The target was ParE, a plasmid stabilization system protein from Alphaproteobacteria. The site was a largely helical surface bordered by strands, with a mixture of hydrophobic and charged side chains.

Target sequence: MLPVRLSPRTLADRDRLFAFLVEMSPQVADRAMAVLQDALGDIGKFPRLGRPGPPGYRRLVVRFGQGGYEVRYRIVPDAVLVTRIFHTREDR

The binder was a nanobody that met this site through its CDR1 and CDR3 loops.

Starting sequence: QVQLVESGGGLVQAGDSLRLSCAASGRTSSMLIDGWFRQALGKEREFVAVISWSDGSTYYTDSVKGRFTISRDNAKNTVYLQMNSLKPEDTAVYYCARGFPLLISDIFSESSASYWGQGTQVTVSS

This is the structural model for those sequences.
């Protein structure tokens, strides 16, 4: 199991996603964030779980409702570094 | 938009008590955590206490255990920090924070916080 770390951009992504979700429904926000928490735990346990993406990092698609989230991360010597989290309907 | 407004700071003598309040606006969810950080002059902001919205679990930094109590009133969307047996070393600006952490390992760090209050000064004279 590797520790998972969040980049500054990922913290900004978190805040943007939460702000959107909670305005729609606090219950939806709770479920979405729980699903993301579980996904982050999974890549700590299984760093190669996500598919290879652009050179140097991986992506894990997490389904939720009618869409989902994409977690982009790198495997570094001592950690899994999450670099971005997107909703699947966002332009990247 | 969440706004956090602290109150209850002031100047007191060593051994006194103070109760800080943090009134929050906006919607709540069970995945939230609320907490207090403090920053003494010339130092980095440090964790003081946190309370989980979901089950009421609390955690404190070692230097305040047994003296400070964090609590919340869910109906008022308000978090409190009861500070007893105050020491000059507790002098700091106290910040209320609300977070939605993606990692359990981050609940004690500034990175877990999404919203911050303006801060309230607590000064403890000897």
């Amino acid at each position: 199991m590797l520790p998972v770390r969040l980049s500054p951009r990922t913290l900004a992504d978190r805040d943007r996603l939460f702000a959107f979700l909670v305005e729609m429904s606090p219950q939806v926000a709770d479920r979405a964030m729980a699903v993301l928490q579980d996904a982050l735990g999974d890549i700590g346990k299984f760093p190669r779980l996500g598919r290879p993406g652009p050179p140097g990092y991986r992506r894990l698609v997490v389904r939720f409702g009618q869409g989902g989230y994409e977690v982009r991360y790198r495997i570094v010597p001592d950690a899994v570094l999450v670099t971005r989290i997107f909703h699947t309907r966002e332009d990247r | 938009q969440v706004q956090l407004v602290e109150s209850g700071g002031g100047l007191v003598q060593a051994g006194d008590s103070l109760r800080l309040s943090c009134a929050a606006s906006g919607r709540t969810s069970s995945m939230l955590i609320d907490g207090w950080f403090r920053q003494a002059l010339g130092k980095e902001r440090e964790f003081v206490a946190v309370i989980s919205w979901s089950d009421g679990s609390t955690y404190y930094t070692d230097s305040v255990k047994g003296r400070f109590t964090i609590s919340r009133d869910n109906a008022k969307n308000t978090v409190y920090l009861q500070m007893n047996s105050l020491k000059p070393e507790d002098t700091a600006v106290y910040y209320c924070a609300r977070g939605f952490p993606l990692l359990i390992s981050d609940i004690f760090s500034e990175s877990s916080a999404s919203y911050w209050g303006q801060g309230t000064q607590v000064t403890v004279s000897s």

Residues are numbered sequentially along each chain, not by an antibody scheme. Each candidate was made from the template, meaning the best design up to that point. All structures and binding effects here were computed, and would need to be checked by experiment.

## Candidate 1: S30D/L102V

With S30D/L102V, predicted binding went sharply downward. Binder S30 had hydrogen-bonded to target D30, while binder L102 had nestled among target L6, R14, M33 and L40. The variant could not be placed reliably. Aspartate may have repelled the target's aspartate, and valine may have underfilled the pocket, but neither mutation was tested alone.

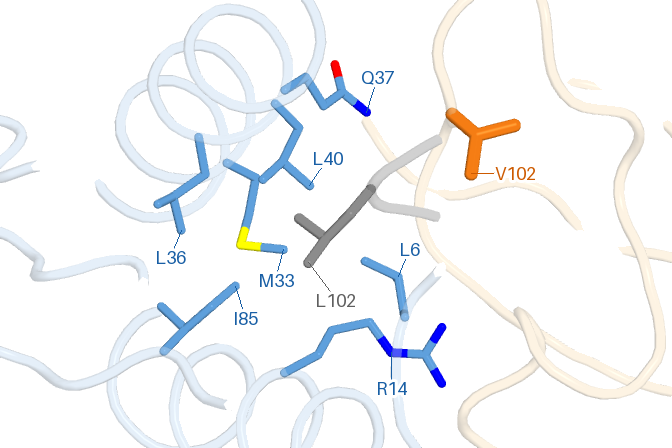
L102V laid onto the template's pose, with the old side chain gray, the new one orange and target residues, including L6, M33 and L40, blue. Only one of the repeated predictions is pictured each time, with dashes for its possible hydrogen bonds; the text follows the consensus of the predictions, so the two can differ.

## Candidate 2: M31L/Y115T

M31L/Y115T probably made a much worse binder, according to the prediction. Binder M31 had rested against target D30 and A34, and binder Y115 had only grazed target A19. No dependable binding geometry emerged. Branched leucine might fit the helix less well than flexible methionine, although losing the tyrosine ring could also have mattered.

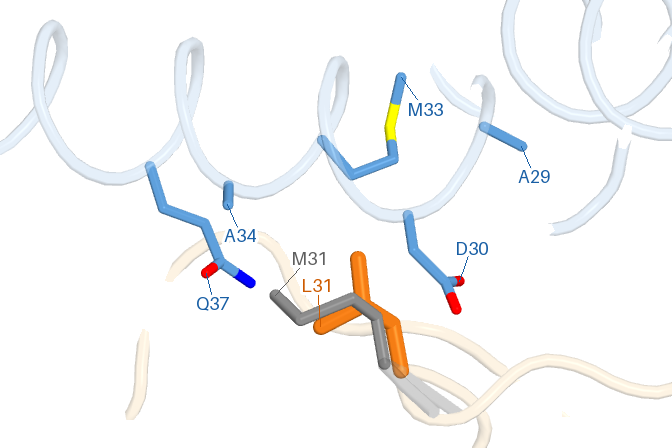
M31L beside target D30, M33 and A34.

## Candidate 3: S30D/P101E

All told, the S30D/P101E variant was predicted to bind far more weakly. In the template, S30 had hydrogen-bonded to target D30, and the backbone of P101 to target Q37. The new arrangement was uncertain. Acid again risked facing acid, and removing proline may have loosened CDR3.

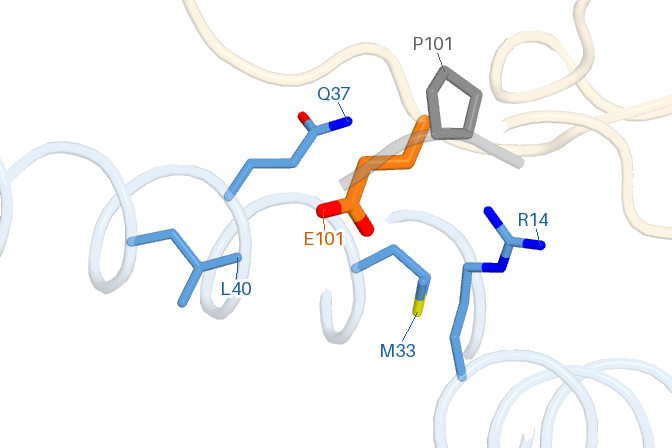
P101E laid onto the template's pose, near target M33 and Q37.

## Candidate 4: L102E/S111G

What L102E/S111G did, basically, was greatly reduce predicted binding. Binder L102 had filled a mostly hydrophobic pocket, while binder S111 had touched target L11 and bonded through its backbone to target R14. With no trustworthy model of the complex, the cost of burying a charge and the extra flexibility of glycine were both plausible causes.

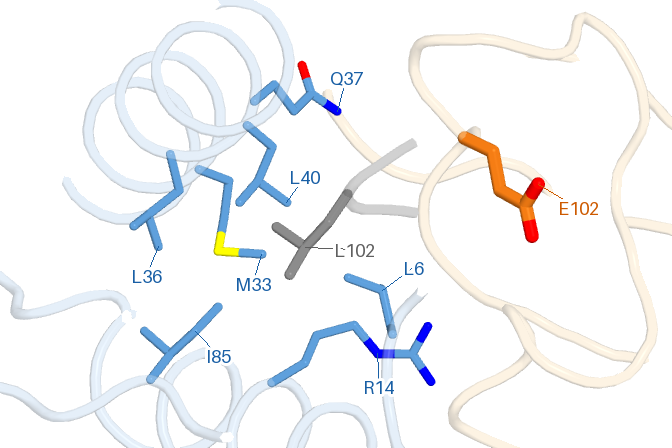
L102E laid onto the template's pose, among target L6, R14, M33 and L40.

## Candidate 5: S112M

For S112M, the direction of predicted binding was upward. This CDR3 position only brushed target R14, whether it held small, polar serine or longer, more hydrophobic methionine, so the contacts did not explain the gain. The variant became the template.

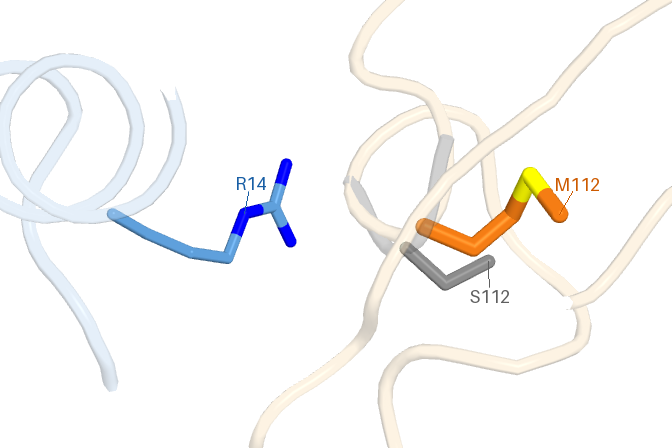
S112M beside target R14.

## Candidate 6: A113F/Y115F

The prediction marked A113F/Y115F as probably a much poorer binder. The backbone of binder A113 had hydrogen-bonded to target R14, and binder Y115 had skimmed target A19. Neither phenylalanine kept a consistent contact. Binder S114 gained a hydrogen bond to target R14, but binder S29 lost its packing against target P26. A bulky ring replacing alanine may have displaced the loop.

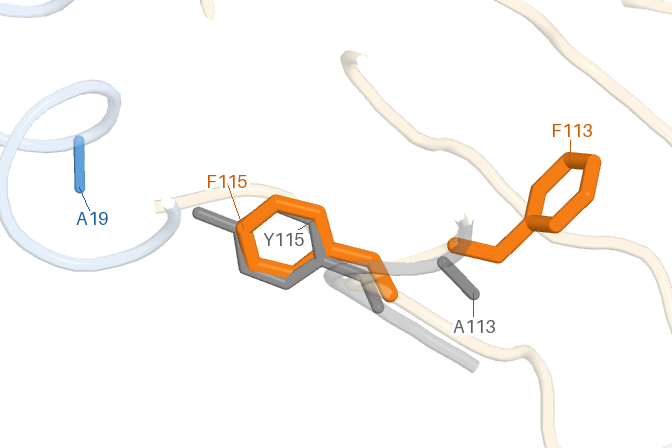
A113F/Y115F with target A19.

## Candidate 7: L103Y/S114G

Overall, the L103Y/S114G variant was expected to bind much more weakly. Binder L103 had lain against target V4, L6 and L40, and binder S114 had hydrogen-bonded to target D15. The variant found no convincing placement. Tyrosine was perhaps too large or polar for that aliphatic patch, though its effect was not isolated.

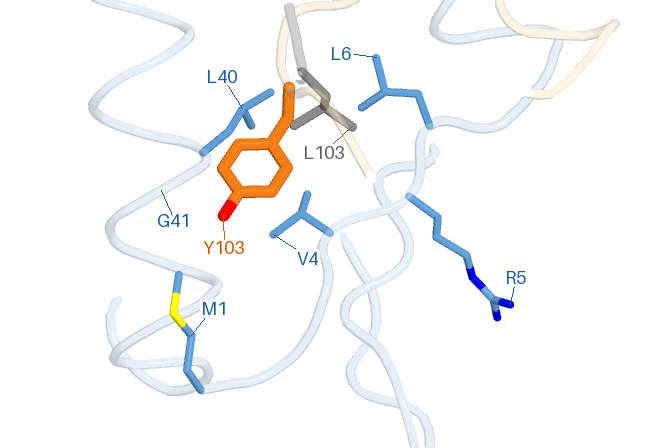
L103Y near target V4, L6 and L40.

## Candidate 8: S29A/D106E

In essence, S29A/D106E boosted predicted binding. At binder position 29, alanine gave up serine's hydrogen bond to target D30 but stayed against target P26. Binder D106 had scarcely reached target L6 and L11, whereas glutamate packed against L6 and formed a salt bridge with target R14. Its extra methylene plausibly supplied the reach, though either mutation could have contributed. Both joined S112M in the template.

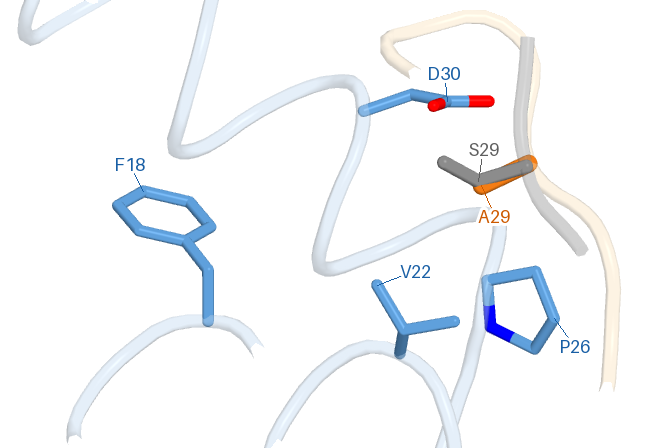
S29A near target V22, P26 and D30.

## Candidate 9: F108G/S114G

With F108G/S114G, predicted binding moved upward. Binder position 108 had no lasting target contact before or after. Binder S114 had packed against and hydrogen-bonded to target D15, while glycine merely grazed target R14 and D15. These contacts did not account for the improvement. Both mutations were carried forward, and the tolerance of S114G here cast suspicion on L103Y in candidate 7.

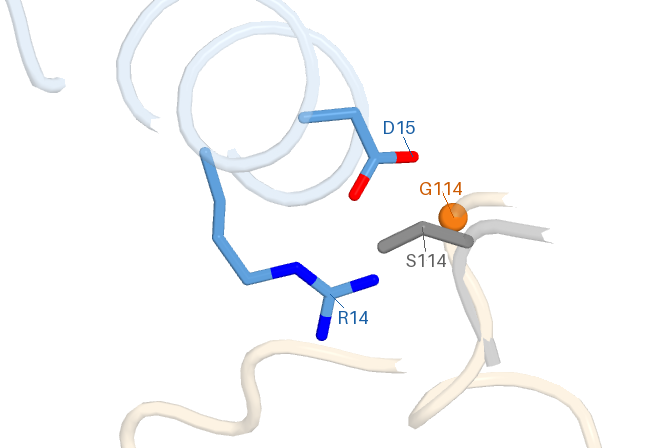
S114G beside target R14 and D15.

## Candidate 10: G26Y/F100L

G26Y/F100L was probably a far worse binder, as modelled. Binder F100, initially against target F18 and M33, by now lay across target R14, D15, F18 and A19. Leucine reached only F18 and M33. At binder position 26, tyrosine exchanged a faint contact with target E23 for packing against target V22.

Elsewhere, binder L32 picked up target F18, but binder R27 lost its hydrogen bonds and packing with target E23. Either the missing aromatic face or the new bulk in CDR1 could have unsettled the fit.

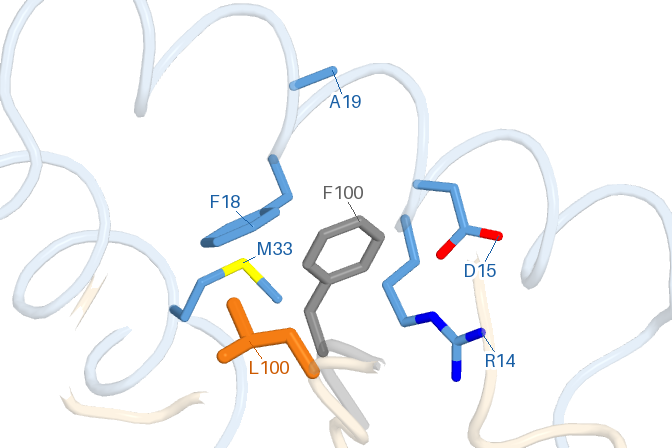
F100L among target R14, D15, F18, A19 and M33.

## Candidate 11: L102N/M112W

Taken together, L102N/M112W gave much weaker predicted binding. Binder L102 had been surrounded by target L6, R14, M33, L36 and L40, while binder M112 had hardly met R14. The new complex could not be modelled with confidence. Asparagine's amide likely lacked partners in the greasy pocket, and tryptophan may have added crowding.

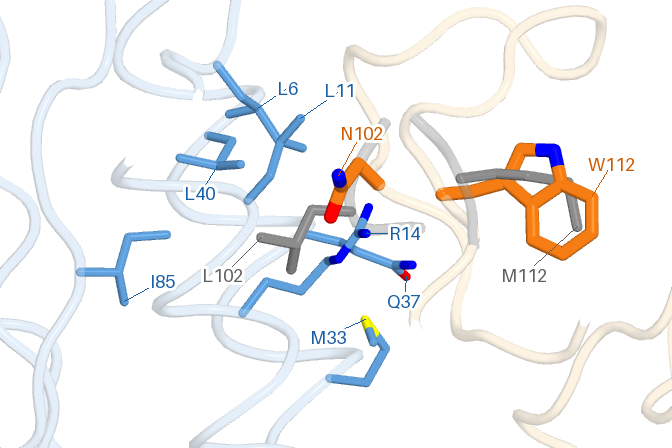
L102N/M112W laid onto the template's pose, near target L6, R14, M33 and L40.

## Candidate 12: L103N

What L103N did was cut predicted binding severely. Leucine's packing against target V4, L6 and L40 gave way to a hydrogen bond with the V4 backbone. CDR1 also shifted: binder L32 gained target F18, while binder R27 lost part of its hold on target E23 and binder A29 left target V22. This lone mutation suggested that a polar bond was a poor substitute for hydrophobic packing here.

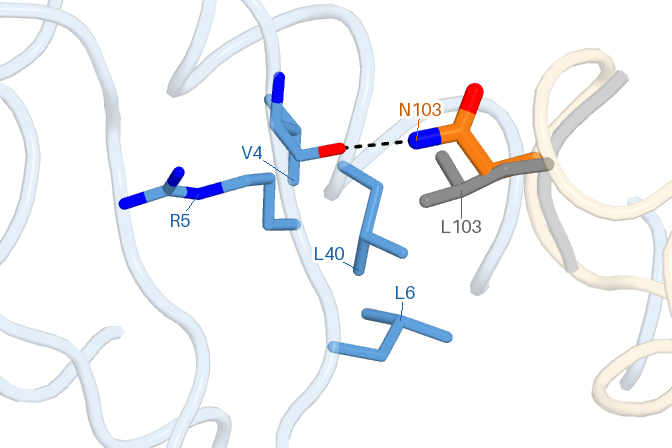
L103N beside target V4, L6 and L40.

## Candidate 13: E106L/M112S

For E106L/M112S, computed binding pointed steeply downward. Binder E106 had formed the salt bridge to target R14, which leucine cannot make, and binder M112 had lightly touched the same arginine. The variant's placement was unreliable. Losing the charge and undoing the earlier gain from S112M may both have hurt.

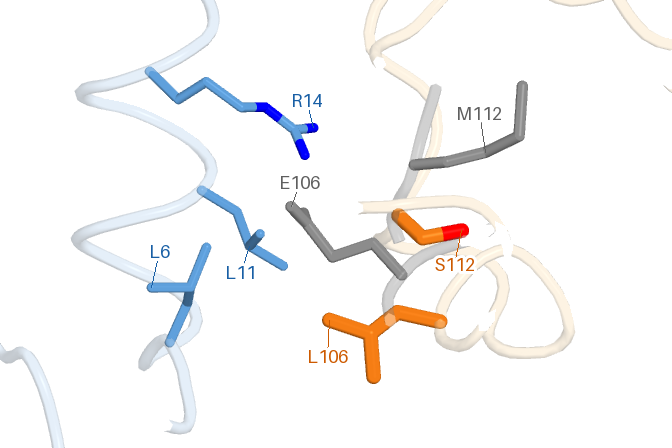
E106L/M112S laid onto the template's pose, near target L6, L11 and R14.

## Candidate 14: F100Y

F100Y came out of the prediction as probably a worse binder. The ring left target R14, D15 and A19 to sit against F18 and M33, and tyrosine hydrogen-bonded to target D30 and the backbone of target A29 and D30. Binder L32 replaced binder M31 against target F18, binder A29 lost target V22, and the backbone of binder R27 lost its bond to target E23. Satisfying the added hydroxyl seemingly drew the ring out of a better position.

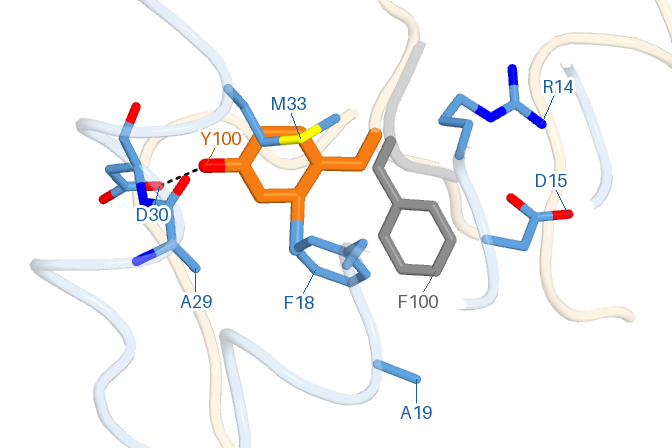
F100Y among target F18, A29, D30 and M33.

## Candidate 15: F100Y/A113L

All told, the F100Y/A113L variant was computed to bind far more weakly. Tyrosine again settled by target F18, M33 and D30, and the same CDR1 contacts disappeared. Binder A113 had brushed target R14 and D15, and leucine brushed only R14.

Binder A29 and L32 gained packing against target F18, and binder Y115 bonded to the backbone of target D15, without compensating. The larger loss than with F100Y alone suggested that bulk at position 113 was unwelcome.

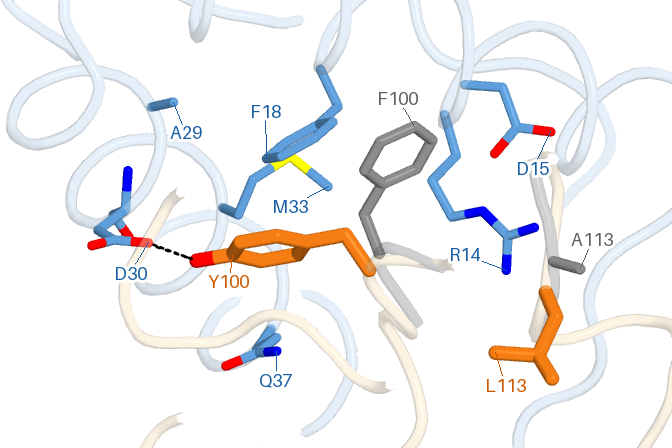
F100Y/A113L near target R14, D15, F18, D30 and M33.

## Candidate 16: R27W/L102N

Basically, R27W/L102N reduced predicted binding by a wide margin. Binder R27 had hydrogen-bonded to target E23 and leaned on E23 and P26, while binder L102 had occupied the hydrophobic pocket. No credible bound arrangement resulted. Tryptophan may have disrupted arginine's polar contacts, but L102N had already accompanied a large loss, so the blame could not be divided.

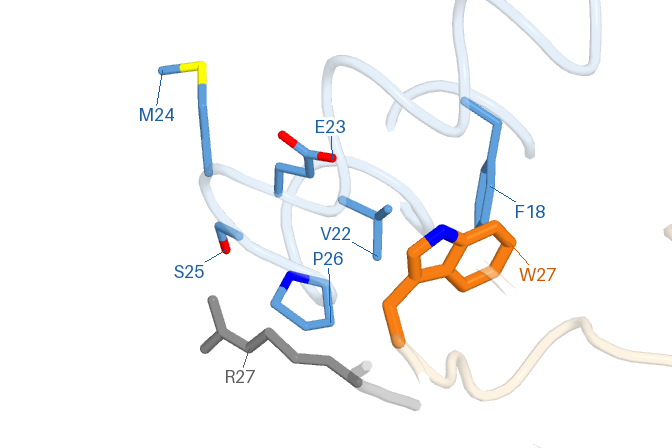
R27W near target V22, E23 and P26.

## The resulting design

The best design was candidate 9, which carried S29A/D106E/F108G/S112M/S114G. It was predicted to bind far better than the starting nanobody, and its interface was modelled with confidence.

Final sequence: QVQLVESGGGLVQAGDSLRLSCAASGRTASMLIDGWFRQALGKEREFVAVISWSDGSTYYTDSVKGRFTISRDNAKNTVYLQMNSLKPEDTAVYYCARGFPLLISEIGSESMAGYWGQGTQVTVSS

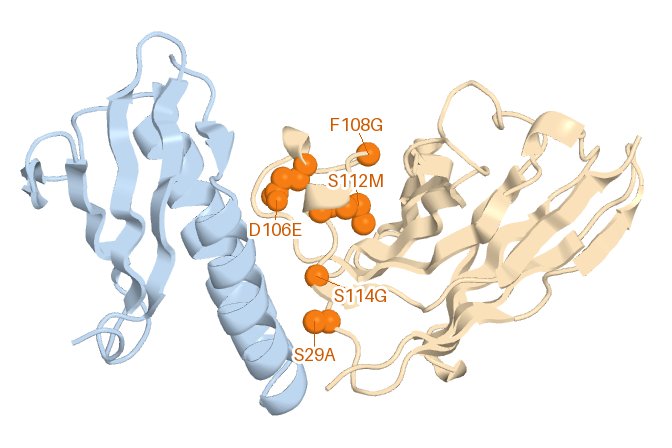
The whole final complex, with the target pale blue, the binder pale orange and side chains that differ from the start as orange spheres.

## What this target wanted

The predictions favored a hydrophobic core in the binder's CDR3: phenylalanine at 100 across the helix bearing target F18, leucine at 102 among target L6, M33, L36 and L40, and leucine at 103 against target V4, L6 and L40. Around that core, binder E106 offered a long acidic side chain to target R14, and the backbones of binder P101 and S111 bonded to target Q37 and R14, respectively.

In CDR1, the favored design held R27 against target E23, a small alanine at 29 against target V22 and P26, S30 bonded to target D30, and M31 against target F18 and M33. Methionine at binder position 112 and the paired glycines at 108 and 114 were also preferred, for reasons the contacts left open.

The predictions argued against polar or differently sized replacements at binder positions 100, 102 and 103, an acid facing target D30, and bulk at binder position 113, although much of that evidence came from paired mutations. The cleanest lesson came from L103N and F100Y: new hydrogen bonds did not improve predicted binding when they came at the expense of existing packing.